A minibinder against bacterial holo-[acyl-carrier-protein] synthase

The starting design was a 76-residue minibinder that laid two helices across the strands of bacterial holo-[acyl-carrier-protein] synthase, the enzyme that attaches phosphopantetheine to acyl carrier protein. All structures and binding effects here were computed, and none is an experimental result.

Target sequence: MIILNNFYPGVDIVDVDRIKSSIEKYQDKFLSKVFNKEEQDYCNSKSNPFIHFSGKFAAKEAVMKAVYSSKKLNSISFKDISIINDKNGVPIVFINGNSEKSINISISHTNDQAIAFAILKEK

Starting design: SNNRVLTPAEEAQAEREIQAITAAAADAAAEYKRRPSKETGERLLKEFEEEGKKLESDEAKEVYELHKGMLKKIFQ

Predicted starting complex, target first:
């Protein structure tokens, strides 16, 4: 007997200029609301931090959309989600500090936009 | 052989394929945004369909269909 899974997608596309403007205007107020220290250190280590901040922002939005589509009624926010890159640069989703193996994401970008695809495997 | 839950090896293969097809979708969307046009979207969708043909696991094939639907919305 094959056990069928329910899959829930989420996609987000974010303008890099929007994220750059939020960081420049609100600085730590925006950064600490959305990103933990490890995420900020990672993004700031890159030659264009705004692209990478935008990538993690889009990824968090995509994750939230996938979770919402699964009809999980728990409120989930940017602070609950961390996007941490492993040693090979692969982004891994953490929910409330725990690795969430049921969610896979990929992040891609242009100079102007970050794109994230998420897929949540339920059961 | 029994057709039940996946073995650990089958689960690992499905997981690798899901990650690969999800990355292919994100890359296709980014390439489209770099050069948006009807021609680019048609080419990228055809290329994405070729990636889908390589999938062996049923789980990854299902994820492929969901991502394809999202790409169609992005490409119009």

Binder helix 1 ran along the target strand from N104 to H109, mixing hydrogen bonds with close packing. Helix 3 covered a largely hydrophobic surface formed by target F7, P9, V11, I13 and I119. Both helices met target F117, while helix 2 stayed out of the interface. Each mutant was compared with the parent sequence, meaning the best design up to that point. Mutations were always in the binder, and target residues are labelled as such.

1. With A26→I, predicted binding was greatly reduced. A26, in helix 1, had rested against target S106, and the mutant could not be placed reliably on the target. A branched side chain probably needed more room than the gap between helix and strand allowed.

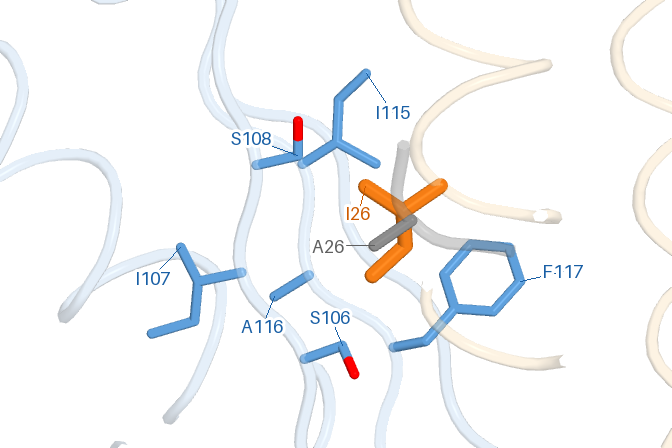
A26→I near target S106, S108, I115 and F117, with the old side chain in gray, the new one in orange and target residues in blue. These views use one predicted model apiece and draw its polar contacts as dashes; the text follows the consensus of the predictions, so the two can differ.

2. Q19→L was strongly disfavored by the calculation. The helix 1 glutamine had hydrogen-bonded to target S106 and to the backbone of target I105. Leucine can make neither bond, which may explain why no dependable bound arrangement emerged.

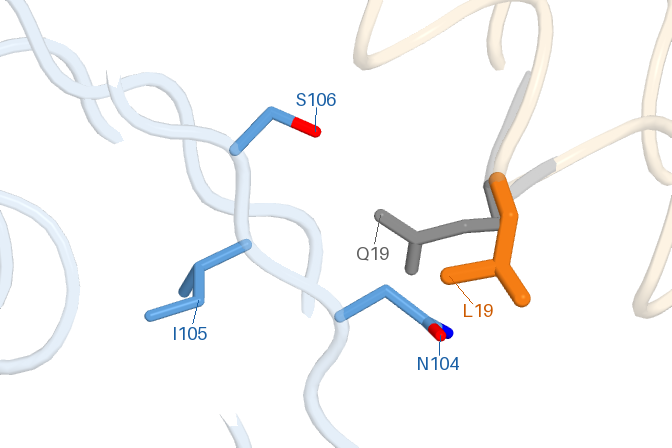
Q19→L, superimposed on the parent's pose, with target N104, I105 and S106.

3. L66→W proved far inferior by the score. In helix 3, L66 had lain against target F7 and P9, whereas the mutant's position on the target was uncertain. Tryptophan is also hydrophobic, so its size or shape was the likelier problem.

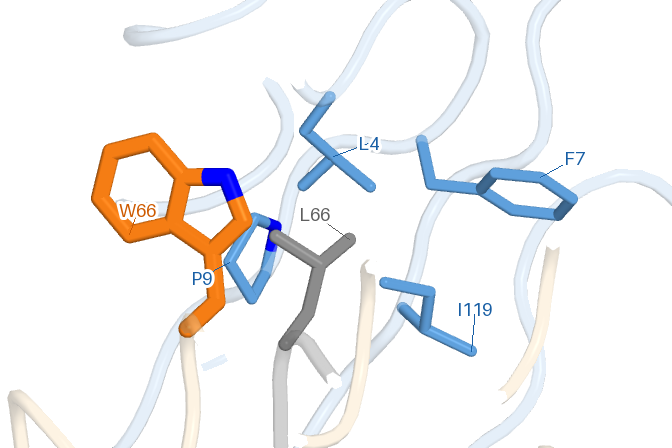
L66→W beside target L4, F7, P9 and I119.

4. E59→D greatly improved predicted binding, and this mutant became the parent sequence. Like the glutamate, the helix 3 aspartate hydrogen-bonded to target N5 and touched target F7. It gave up the salt bridge to target K121, which paired with binder E15 instead. An acid shorter by one methylene may have fitted better beside the target loop while leaving the lysine available to helix 1.

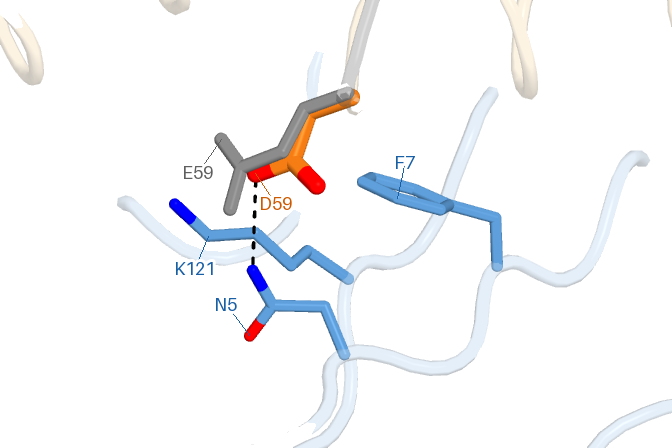
E59→D with target N5, F7 and K121.

5. K53→A left predicted binding essentially unchanged, and the parent sequence was retained. Neither side chain at this helix 2 position made lasting contact with the target, so the lysine's charge and length appeared dispensable.

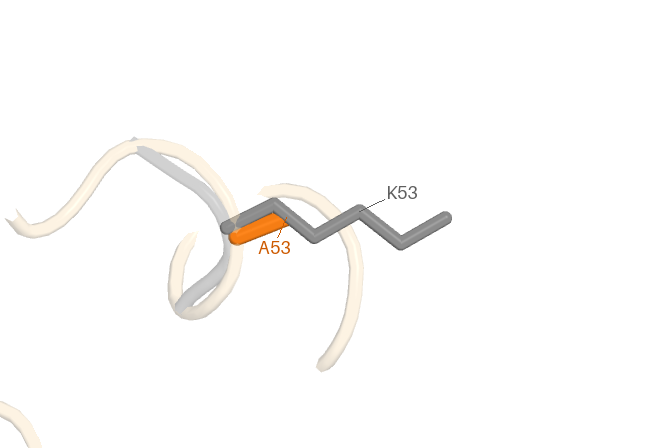
K53→A, with no target residue near enough to draw.

6. E62→V was about level with the parent by the score and was not kept. Both residues leaned on target F7 from helix 3, suggesting that this contact did not require a charge. The salt bridge with target K121 moved from binder E15 to D59 without evident benefit or cost.

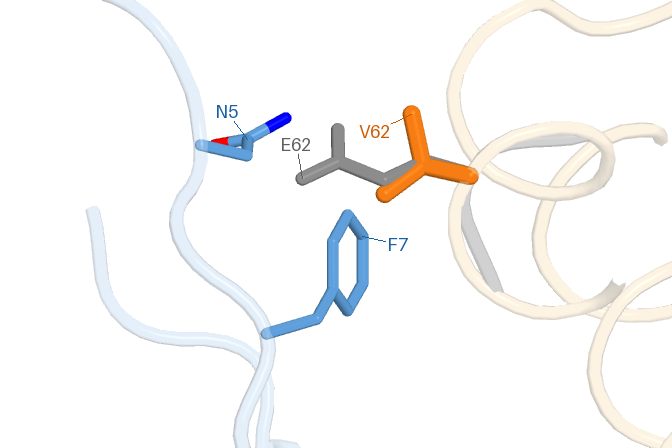
E62→V next to target N5 and F7.

7. For E65→L, the calculation showed no real preference, so the parent stood. Neither residue engaged the target steadily from this helix 3 position. Target K121 again switched from binder E15 to D59, which argued that the E15 pairing alone did not explain the gain in mutant 4.

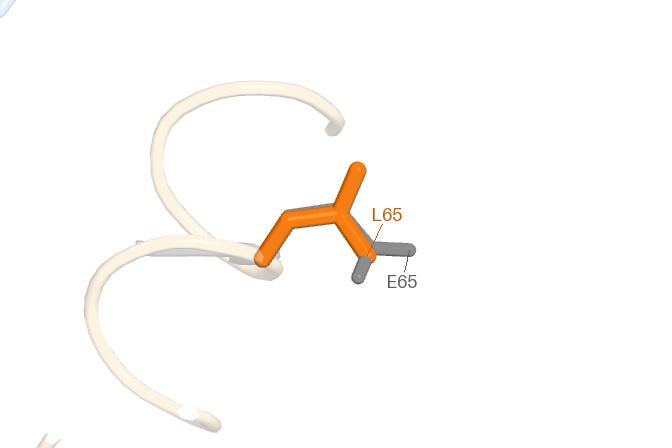
E65→L, with no target residue in drawing range.

8. A23→V + D59→E sharply reduced predicted binding. In helix 1, a backbone hydrogen bond from A23 to target S106 gave way to packing by valine. E59 still touched target F7 but lacked the bond to target N5. Elsewhere, binder E15 lost its salt bridge and binder M70 gained contact with target F117. Undoing the mutation from mutant 4 probably contributed to the loss, and the valine's share could not be separated.

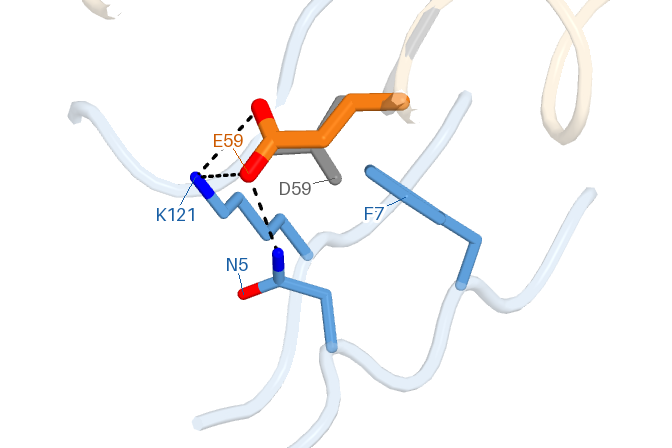
D59→E among target N5, F7 and K121.

9. The calculation heavily disfavored T22→F + A23→S. In the parent, T22 had pressed on target F117 and the A23 backbone had bonded to target S106, but the mutant yielded no trustworthy complex. A phenyl ring might have crowded helix 1 away from the strands, although neither mutation was tested alone.

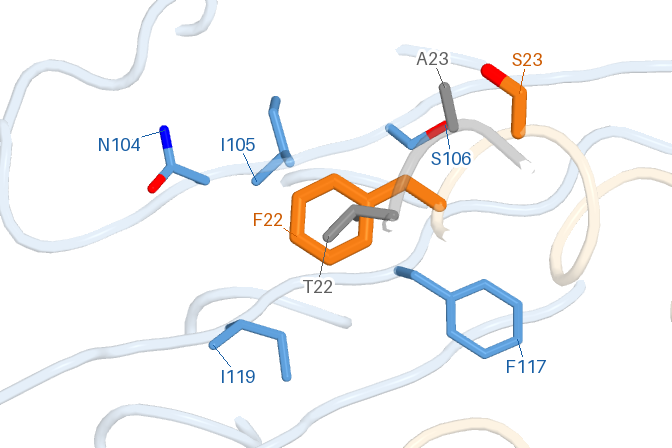
T22→F + A23→S facing target N104, S106, F117 and I119.

10. Q19→H + L66→F was far inferior by the score. Q19 had supplied hydrogen bonds to target I105 and S106, and L66 had covered target F7 and P9. No clear binding mode remained. Both positions had also resisted change in mutants 2 and 3, so histidine's different geometry, phenylalanine's bulk or both could have been responsible.

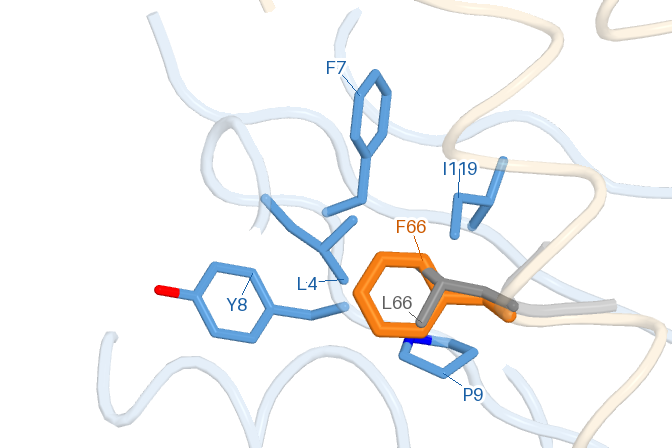
L66→F near target F7, Y8, P9 and I119.

11. After A30→E, predicted binding fell steeply. The helix 1 alanine had nestled against target S108 and H109, and the mutant had no well-defined placement. Glutamate presumably brought too much length, along with a charge that is costly to bury.

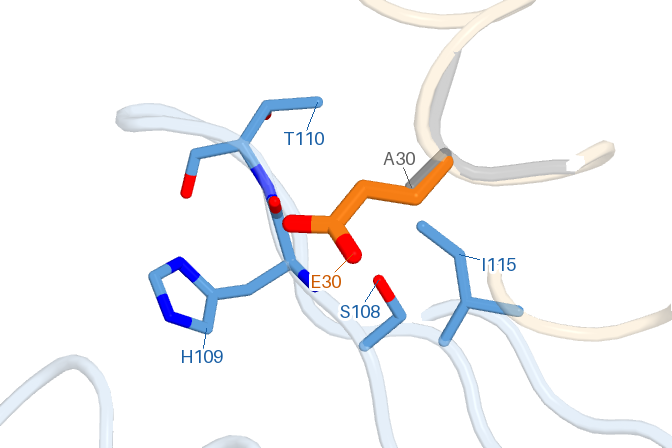
A30→E, overlaid on the parent's pose, with target S108, H109, T110 and I115.

12. A23→Y was disfavored by a wide margin. The backbone hydrogen bond from this position to target S106 survived, so the contacts did not explain the loss. The large ring may simply have been awkward so close to the strand.

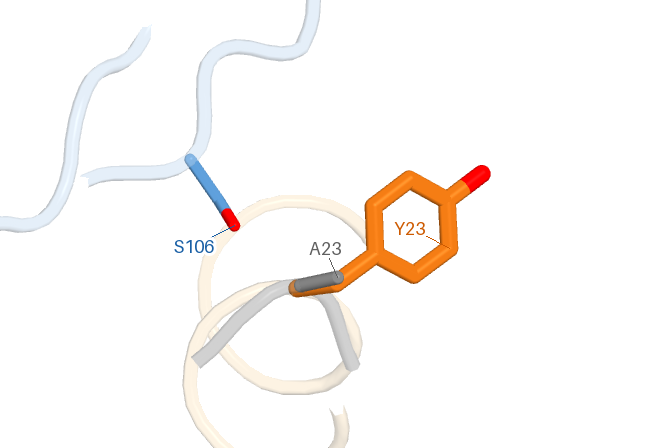
A23→Y alongside target S106.

13. With S1→H + N3→E, predicted binding was about the same, and neither mutation was carried forward. Position 1 made no persistent target contact in either form. N3 touched target L4 in this parent, and E3 reached both target I2 and L4. Extra contact between these terminal segments apparently counted for little.

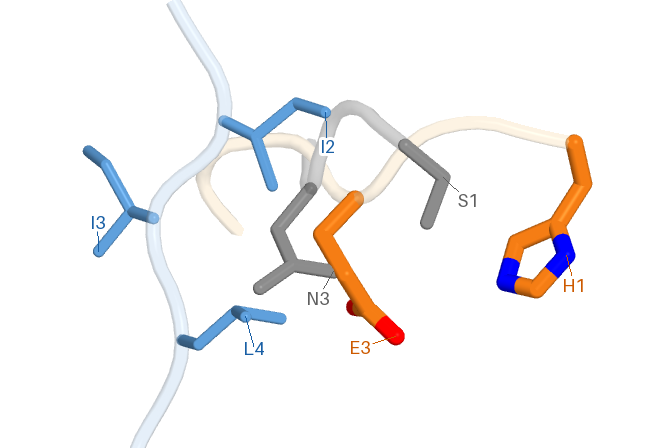
S1→H + N3→E with target I2, I3 and L4.

14. A29→L + V63→E greatly reduced predicted binding. A29 in helix 1 had sat against target F117, and V63 in helix 3 against target F7 and I119. The mutant could not be positioned with confidence. Crowding by leucine and a charge on a hydrophobic patch were both plausible causes, and the pair did not distinguish them.

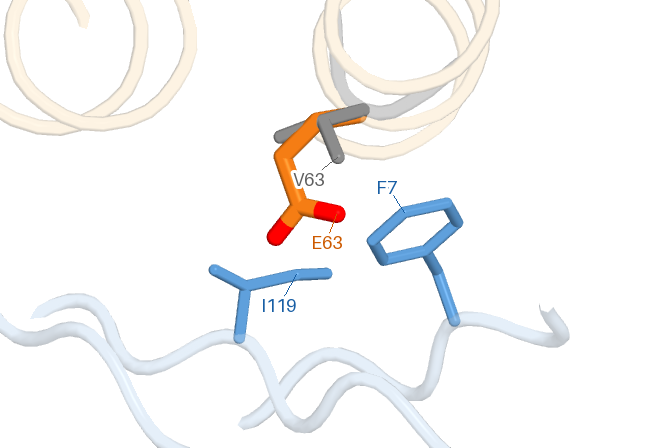
V63→E, mapped onto the parent's pose, with target F7 and I119.

15. K53→A + M70→Q was superior by the score and became the parent sequence. Position 53 remained out of contact. In helix 3 of the parent, M70 had touched only target V11, whereas Q70 reached target F117 as well. The salt bridge between binder E15 and target K121 was lost. Because K53→A alone had been neutral, the glutamine was the likelier source of the gain. Its methylenes could have packed against the target while its amide tolerated partial exposure to water.

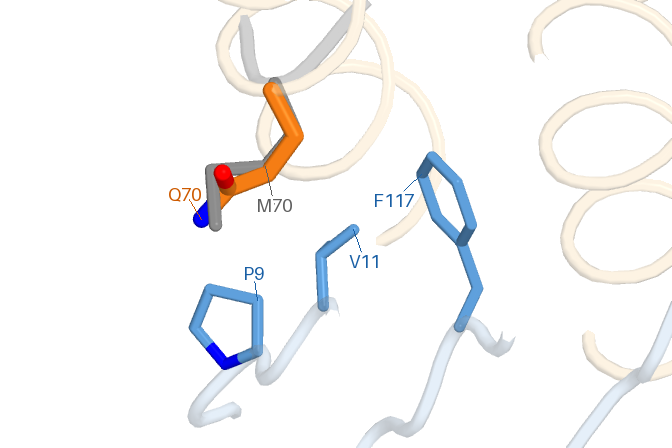
M70→Q beside target P9, V11 and F117.

16. I18→H was strongly disfavored relative to the new parent. From helix 1, I18 had contacted target F7 and N104, and with histidine no convincing complex was found. A flat, polar ring was probably a poor substitute for the aliphatic chain against the target phenylalanine.

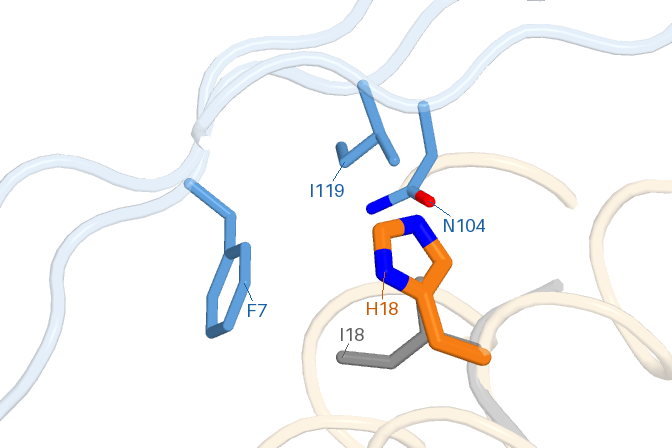
I18→H, superimposed on the parent's pose, with target F7, N104 and I119.

The best design overall was mutant 15, carrying K53→A + E59→D + M70→Q. It was far superior to the start by the score, and its interface was predicted with confidence.

Final design: SNNRVLTPAEEAQAEREIQAITAAAADAAAEYKRRPSKETGERLLKEFEEEGAKLESDDAKEVYELHKGQLKKIFQ

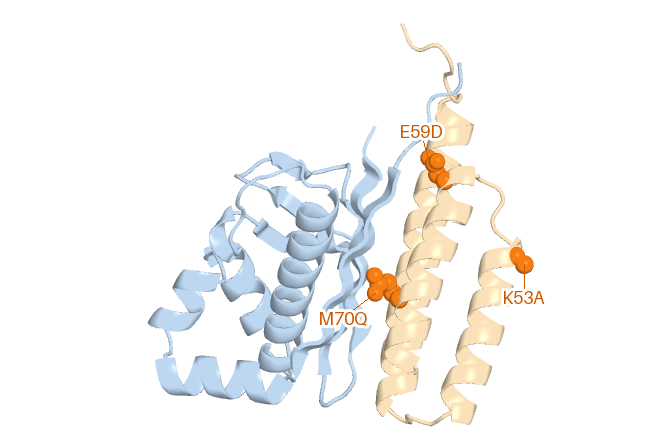
The final complex, with the target in pale blue, the binder in pale orange and side chains that differ from the start as orange spheres.

Against this target, the predictions favored a helix 1 lying close to the strand, with small alanines at 23, 26 and 30 and an aliphatic side chain at 18. Binder E15, D27 and R34 supplied hydrogen bonds, though they were never varied. Glutamine was preferred over leucine at 19, even though its hydrogen bonds were absent from the final model.

On helix 3, the predictions favored a short acid at 59 beside target N5 and F7, leucine at 66, and probably glutamine at 70 against target V11 and F117. Binder V63, H67, L71 and I74 completed the packing, while positions 1, 3, 53, 62 and 65 tolerated the changes tried. The calculations argued against bulk or charge at the closely packed alanines, a polar ring at 18 and a large aromatic at 66. Evidence from paired mutations alone also cautioned against larger residues at 22 and 29 and a charge at 63.